# Mutating a minibinder against ribosome maturation protein SDO1

The target is ribosome maturation protein SDO1 from Encephalitozoon cuniculi.

Target sequence: MFTPLNQKKLVNVSIVTLKKFGRRYELAVYPNKLYEYRNGMRTPLSEILQTDTIYRSVSKGEIARQGDLDLFCRTHEEIVREILDCGYEQKSEATRVYEQEKTEREIVQILRNKVTRGGRHLSEASLREAIGKVHNIYVGNSKKQSQEILSKLEKMGFDRVGVRVSVEMSDKVAEFVKQNGEIHDGYVMIRSDCFPRFKDMCEKEKVRYLILRREEPEDEEIC

Starting binder sequence: MRLSPEEAERERRAFRRFQRAGFDLMEAFREASGGDEDDEEVEEFVEAIFRALNAAYRALKRRSQ

Predicted complex (target, then binder):
Amino acid sequence: MFTPLNQKKLVNVSIVTLKKFGRRYELAVYPNKLYEYRNGMRTPLSEILQTDTIYRSVSKGEIARQGDLDLFCRTHEEIVREILDCGYEQKSEATRVYEQEKTEREIVQILRNKVTRGGRHLSEASLREAIGKVHNIYVGNSKKQSQEILSKLEKMGFDRVGVRVSVEMSDKVAEFVKQNGEIHDGYVMIRSDCFPRFKDMCEKEKVRYLILRREEPEDEEIC
Amino acid sequence: MRLSPEEAERERRAFRRFQRAGFDLMEAFREASGGDEDDEEVEEFVEAIFRALNAAYRALKRRSQ
Repeated sequence: MFTPLNQKKLVNVSIVTLKKFGRRYELAVYPNKLYEYRNGMRTPLSEILQTDTIYRSVSKGEIARQGDLDLFCRTHEEIVREILDCGYEQKSEATRVYEQEKTEREIVQILRNKVTRGGRHLSEASLREAIGKVHNIYVGNSKKQSQEILSKLEKMGFDRVGVRVSVEMSDKVAEFVKQNGEIHDGYVMIRSDCFPRFKDMCEKEKVRYLILRREEPEDEEIC
Repeated sequence: MRLSPEEAERERRAFRRFQRAGFDLMEAFREASGGDEDDEEVEEFVEAIFRALNAAYRALKRRSQ
């Protein structure tokens, strides 16, 4: 017979919490198993729950009192299923740290090839420091967060590897771009170290341009 | 077919008017869409108009050869 969960190190556990009758009821579940349960998989409860115990607080090891369980007017299993169905998930600290680090790594990988300072790529350490100054990374949506970070870094004086623009084309502009960038079907790319000179030329020649700040669309998750 | 110097200059002026109108349209659409410089639909529109303008520019260059 296993010892109570409060005598185990709480590693790789997700907590599902239901507040009902003015009380708190919690279950210790394996990571990511709540998703499987809620999507209609016929997963046995023994594969979802780390223990059969219904807690008042998993982290404190406080077991729910029988009087509080009696308020449901249901069997133990029915109470467990109601908590799984209606409760909200609080992931373990270890899982949260892992997911946070994964998201951070993904963002760094995305931005490493898209941002420069002084015409040079940033080291990973310098990039992480710069990101930390402008943005609090949350779990998930690495591509969306990367776009937000990139915009914020530009405002702090970092440059994109290249700047995409729509510009009033002329022979003079085309010649500049041939030497300092690349013409694409829907935009012109100007190397970041050449962009100040591009702006000066456009101002002198009274040429309009519009900066395209978003990256080209990728297949993204819907919403 | 080759353009006289006068015909080529006339076509270049017409193209510059067309180009100016295209950029006016881009800016007007951005304003009508709330003025967000990073709006995806606005940038897709700008790219589409620029593509048309760039095609026109290339055609003018070919006719001037």

All structures and binding effects described here come from computed models of the complex, and none has been measured.

## E47I

What happens when isoleucine replaces E47 on the binder's second helix? Predicted affinity rises, and this variant becomes the running best. The glutamate forms a salt bridge with target R164 and lies against target G186 and L212. Isoleucine gives up the bridge but keeps both packing partners, which suggests that this patch rewards a nonpolar side chain more than a charge pair.

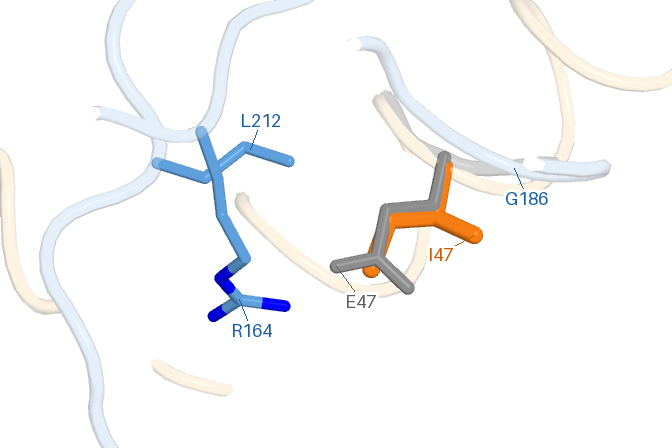
E47I beside target R164, G186 and L212, with the old side chain gray, the new one orange and the target's residues blue. Here and below, any dashes link polar atoms that lie close in one sampled model; the text follows the consensus of the predictions, so the two can differ.

## E37T

Does the binder's loop need its glutamate at position 37? E37T is predicted to be neutral, so the running best stays. E37 rests against target R213 and pairs with its charge, while threonine makes no lasting contact. Neighboring binder D38 takes up both interactions with R213, which may compensate.

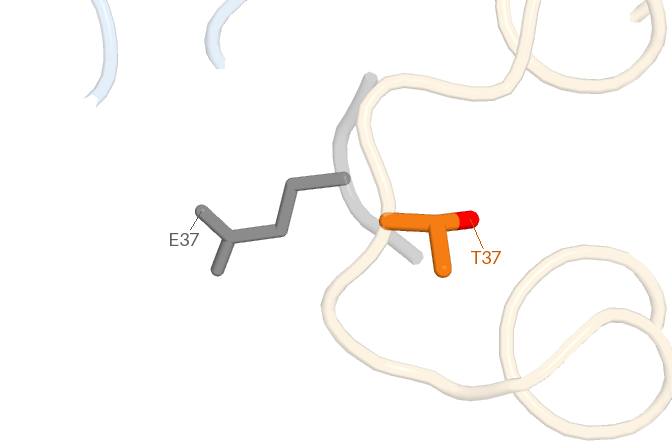
E37T, with the old binder overlaid on the new pose and no target residue near enough to draw.

## R20S

Can a small serine stand in for R20 on the binder's first helix? Predicted affinity hardly moves, and R20 is retained. Its hydrogen bond to target R208 comes from the binder's backbone, so it survives the mutation. Serine adds another hydrogen bond to R208, but elsewhere binder Y57 and K61 lose polar contacts with target D171, perhaps offsetting the gain.

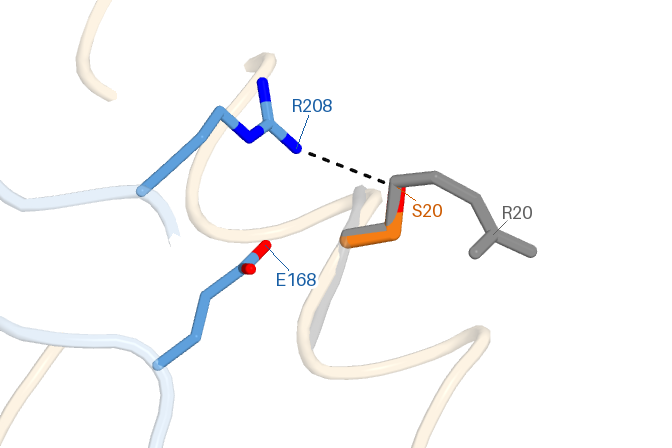
R20S with target E168 and R208.

## D38Y

How does tyrosine fare in place of D38 in the binder's loop? The variant underperforms in silico and is dropped. Aspartate only grazes target R213 and R214, whereas tyrosine lies against R213 and hydrogen-bonds to it. However, binder E37 loses its packing and salt bridge with that arginine, so the new contact may come at the expense of a more useful one.

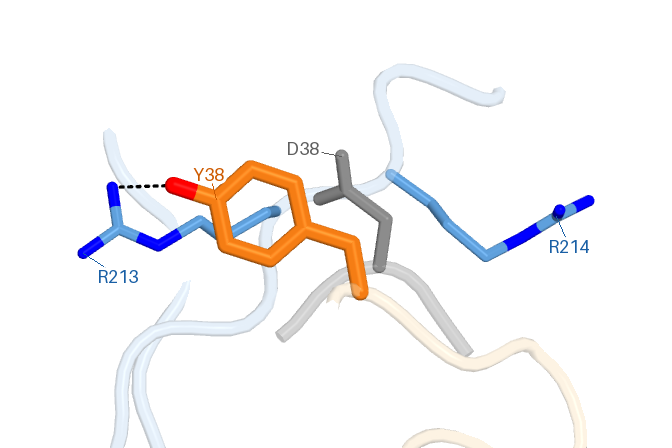
D38Y with target R213 and R214.

## A56I

Does more nonpolar bulk at A56, on the binder's second helix, make a difference? The predicted effect is negligible, and alanine stays. Neither side chain makes steady contact with the target. Some contacts shift elsewhere, but the added bulk apparently has no target surface to cover.

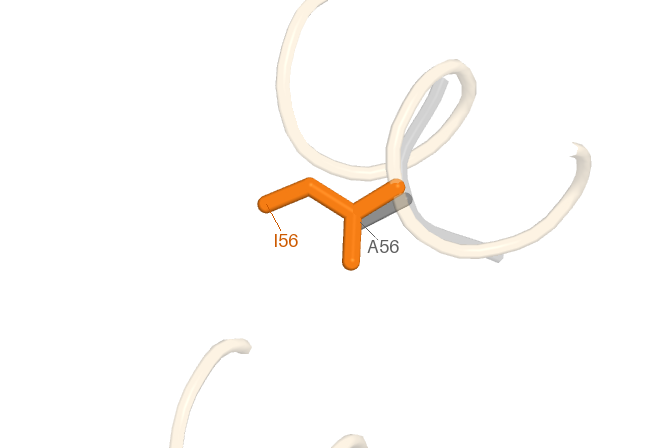
A56I, with the old binder overlaid on the new pose and no target residue close enough to show.

## F23W

What if F23, on the binder's first helix, grows into tryptophan? The mutation is predicted to be strongly deleterious and is discarded. Phenylalanine nestles against target S166, V167, E168 and R208, where a strand meets loop residues. With tryptophan, the binder cannot be placed reliably. The larger ring may not fit, although an uncertain model cannot establish that.

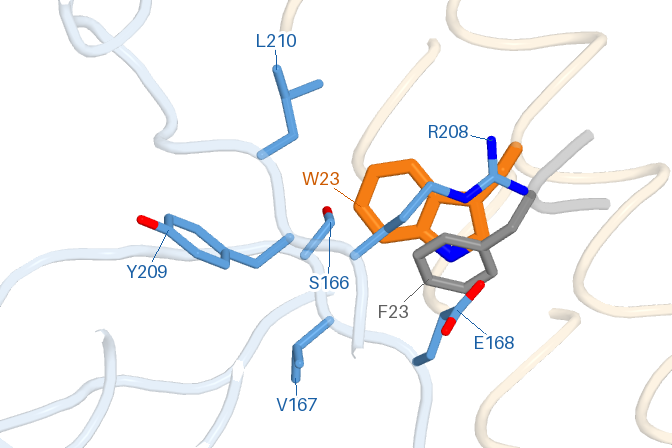
F23W among target S166, V167, E168, R208, Y209 and L210.

## F23Y

And what does tyrosine do at the same position? Predicted affinity falls sharply, so F23 remains. Only a hydroxyl is added, yet there is again no trustworthy binding arrangement. Both replacements are larger and more polar than phenylalanine, suggesting that the site around target V167 and R208 has little tolerance for extra size or polarity.

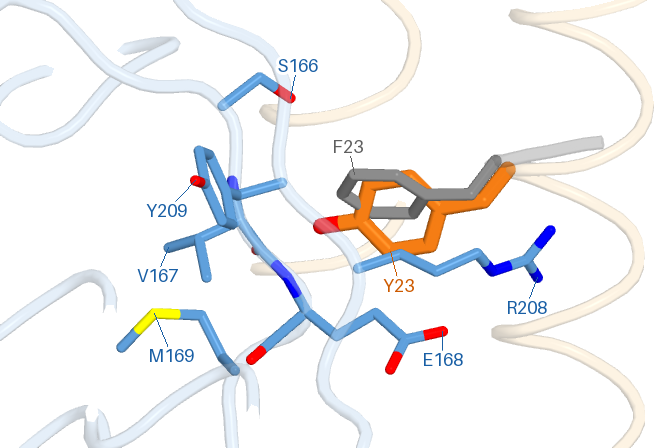
F23Y among target S166, V167, E168, M169, R208 and Y209.

## Q19D

How does the binder's first helix take to aspartate in place of Q19? Q19D is expected to reduce affinity greatly and is rejected. Glutamine lies against target E168 and hydrogen-bonds to the backbone of target M169. The variant's pose is too uncertain to read, but aspartate is shorter, lacks the amide hydrogen-bond donor and would bring a negative charge near E168. Any of these could contribute.

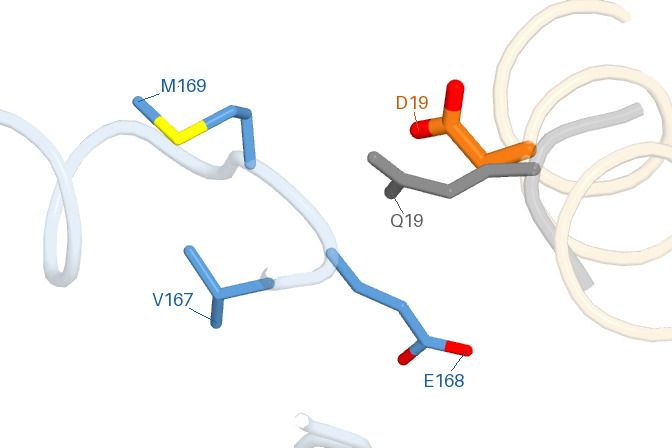
Q19D with target V167, E168 and M169.

## E43L

What follows from exchanging E43, on the binder's second helix, for leucine? The predicted effect is negative, and glutamate stays. E43 packs against target L212 and R214 and hydrogen-bonds to the backbone of target R213 and R214. Leucine keeps only the L212 contact, and binder E37 also lets go of R213. Unlike E47, this glutamate seems to be needed for its polar end, which fastens a target loop.

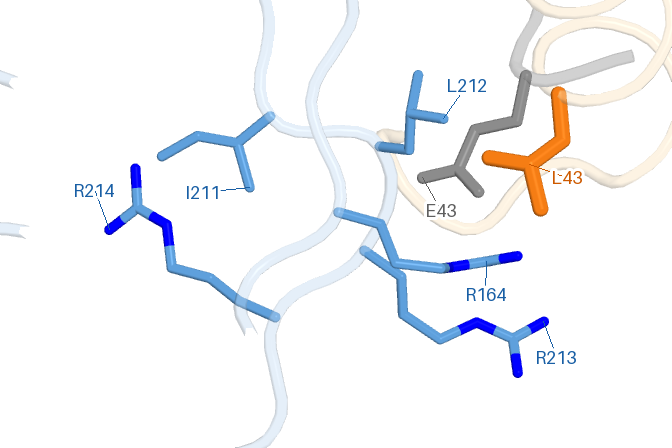
E43L with target R164, I211, L212, R213 and R214.

## F50M

Can methionine do the work of F50 on the binder's second helix? The variant underperforms severely in silico and is set aside. Phenylalanine spans a broad patch of the target made of S166, V167, M169, G186, Y187 and V188. No dependable pose emerges with methionine. A flexible nonpolar chain is probably a poor substitute for a flat, rigid ring here.

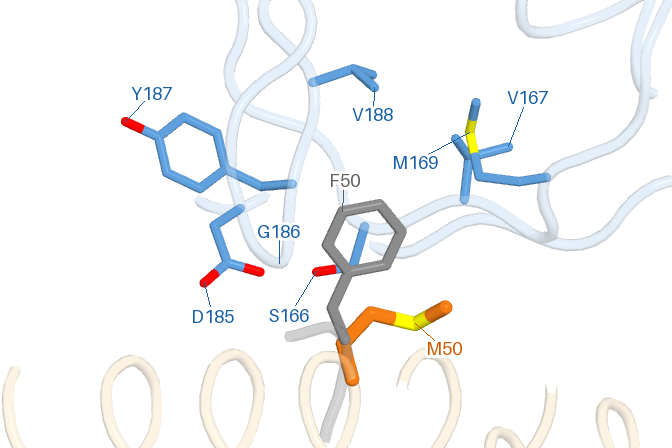
F50M among target S166, V167, M169, D185, G186, Y187 and V188.

## R58A

Does trimming R58 to alanine, farther along the binder's second helix, matter? Predicted affinity falls, so arginine is kept. It only brushes target D185, and alanine has no steady partner. Binder E40 also loses a salt bridge to target R214, and binder Y57 a hydrogen bond to the backbone of target D171. The local contacts explain little, though longer-range attraction to D185 may count.

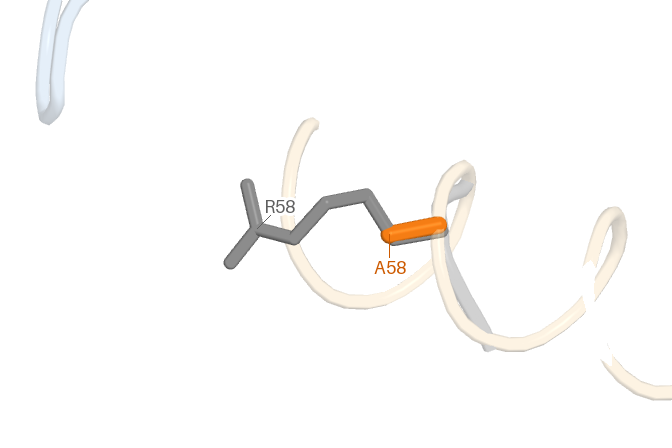
R58A, with the old binder overlaid on the new pose and no target residue within drawing distance.

## Y57H

What does histidine do in place of Y57 on the same binder helix? The mutation is predicted to be deleterious and is not adopted. Tyrosine leans on target M169 and S170 and hydrogen-bonds with target S170 and D171. Histidine holds none of these contacts, and binder K61 loses its salt bridge to D171. The smaller ring probably cannot reach this loop.

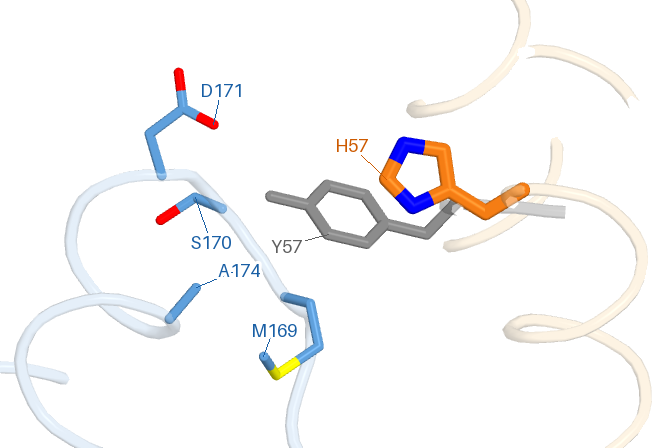
Y57H with target M169, S170, D171 and A174.

## R51Y

How does an aromatic ring compare with R51 on the binder's second helix? The two perform about equally in silico, leaving the running best unchanged. Arginine both touches target D185 and forms a salt bridge with it, while tyrosine keeps just the packing. That charge pair therefore appears dispensable.

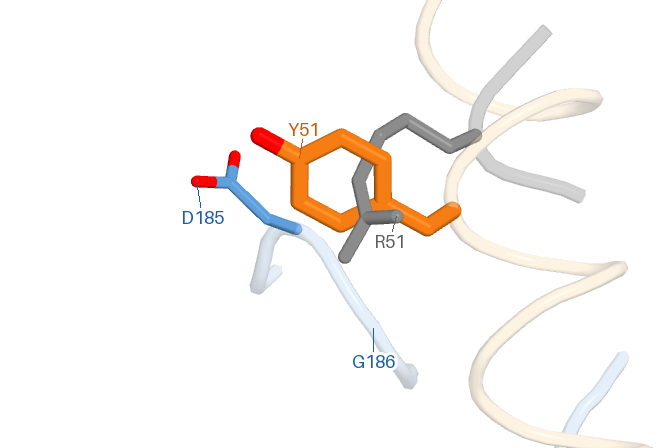
R51Y with target D185 and G186.

## E27F

What happens when E27, on the binder's first helix, becomes phenylalanine? The predicted effect is slightly positive, and E27F joins E47I in the running best. Glutamate forms a salt bridge with target R208 and touches target L210, whereas phenylalanine packs against both. Arginine offers a long hydrocarbon stem and a flat head as well as a charge, so a ring may gain a little more than the lost bridge provided.

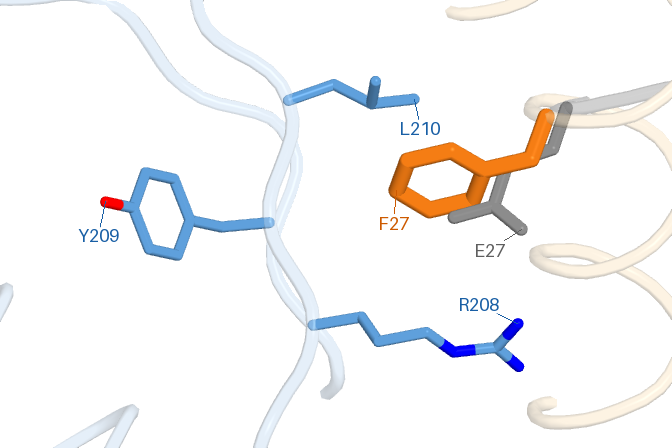
E27F with target R208, Y209 and L210.

## R30H

Is histidine interchangeable with R30, one turn along the binder's first helix? R30H is expected to reduce affinity and is left out. Arginine makes only glancing contact with target L210, and histidine has no persistent partner. The backbone of binder D38 even gains a hydrogen bond to target R214, so the contacts do not explain the decline.

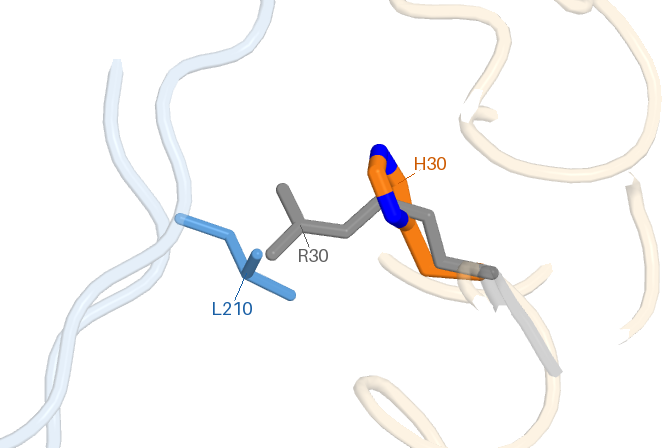
R30H with target L210.

## E40L

What if leucine replaces E40 near the start of the binder's second helix? Predicted affinity is essentially unchanged, and E40 stays. Both side chains rest against target R214, but only glutamate forms a salt bridge. Packing seems sufficient, perhaps because the charge pair gains little over interacting with water.

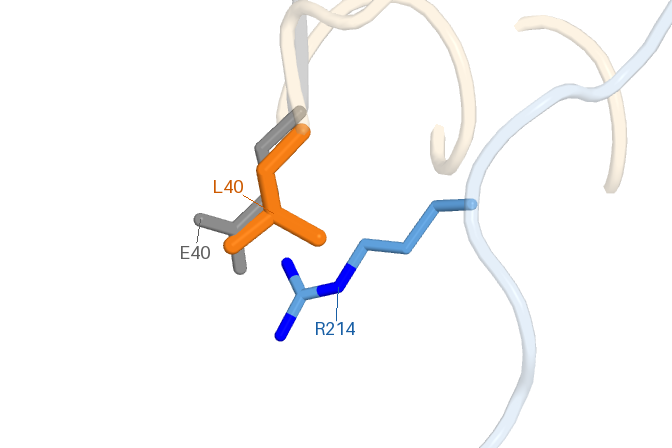
E40L with target R214.

## E43L on the E27F/E47I background

How does E43L behave now that the binder carries F27? It underperforms the running best in silico and is dropped. Leucine touches target L212 and R213, but its side chain cannot hydrogen-bond to the backbone of target R213 and R214. Binder V46 also loses contact with L212. The new packing apparently does not repay these losses.

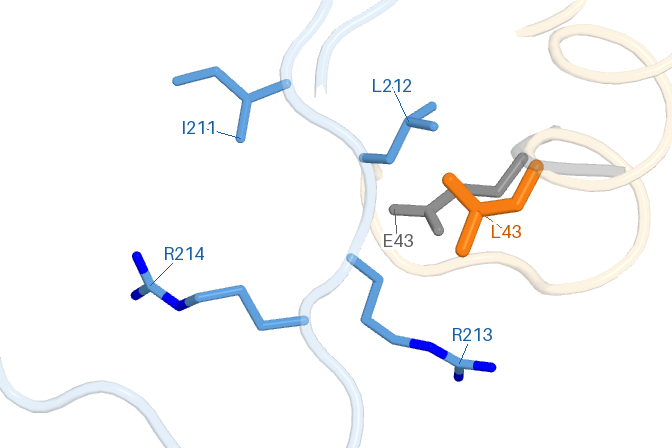
E43L with target I211, L212, R213 and R214.

## R51T

What does a short polar threonine do at binder position 51? R51T is predicted to be beneficial and is carried into the running best. Arginine's packing and salt bridge with target D185 give way to a hydrogen bond to that residue's backbone. Since tyrosine also removes the charge but brings no gain, the likely advantage is this close backbone bond or threonine's smaller size.

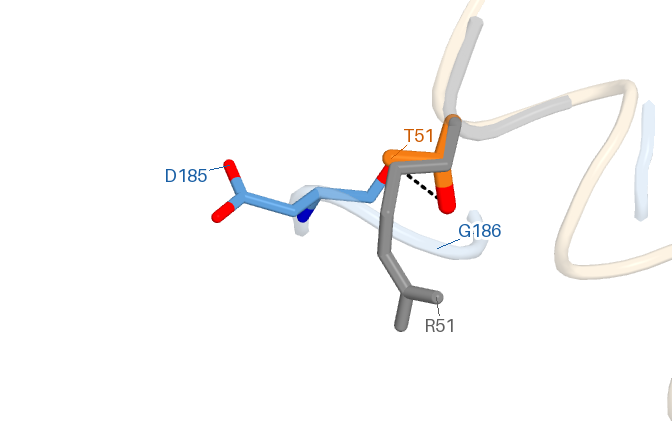
R51T with target D185 and G186.

## E43L on the E27F/E47I/R51T background

With T51 also in the binder, what is the effect of E43L? Predicted affinity falls once more, and E43 is retained. Leucine lies against target L212 and R213, but glutamate's bonds to the target backbone disappear. Binder E37 loses its salt bridge to R213, and binder I47 its packing against L212. The same outcome on each background points to a local need for those hydrogen bonds.

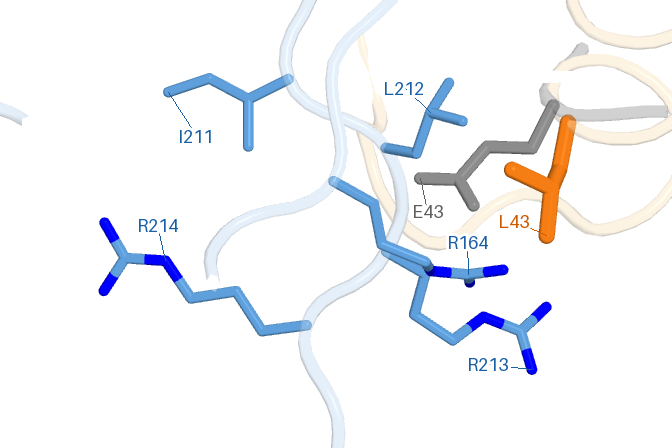
E43L beside target R164, I211, L212, R213 and R214.

## E27F/E47I/R51T and what the target favors

The best design overall carries E27F/E47I/R51T. It far outperforms the starting binder in silico, and its interface is modelled with confidence.

Final binder sequence: MRLSPEEAERERRAFRRFQRAGFDLMFAFREASGGDEDDEEVEEFVIAIFTALNAAYRALKRRSQ

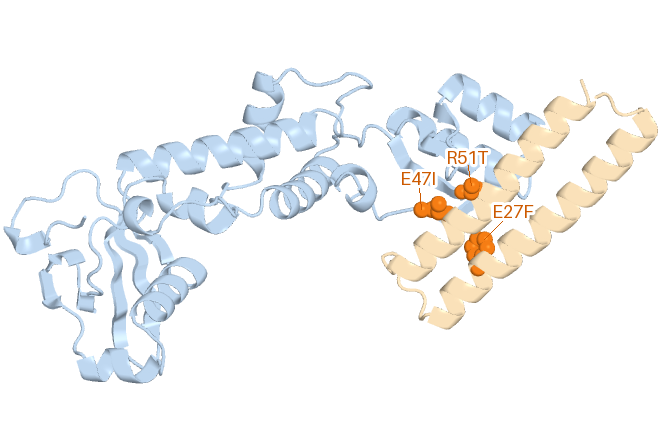
The whole final complex, with the target pale blue, the binder pale orange and the side chains of E27F/E47I/R51T as orange spheres.

The predictions favor an interface built on phenylalanines at binder positions 23 and 50, covering the target around S166 and V188. Around them, binder M26, F27, V46 and I47 supply nonpolar packing along target L210 and L212. At positions 47 and, slightly, 27, such packing is preferred to a salt bridge.

Polar side chains are favored where they reach the target's backbone: binder Q19 to target M169, E43 to R213 and R214, T51 to D185, and Y57 to S170. In the final model, binder N54 also bonds to the backbone of target H184, and binder R58 pairs with target D185. By contrast, the salt bridges of binder E37 and E40 can each be given up at little predicted cost.

The predictions argue most strongly against enlarging F23, exchanging F50 for a flexible chain or putting a short acid at position 19. They also disfavor leucine at 43, histidine at 57 and tyrosine at 38, and they support keeping binder R30 and R58 even when those contacts look marginal. Before making a polar binder residue nonpolar, check whether its side chain holds the target's backbone, because the models favor preserving those bonds.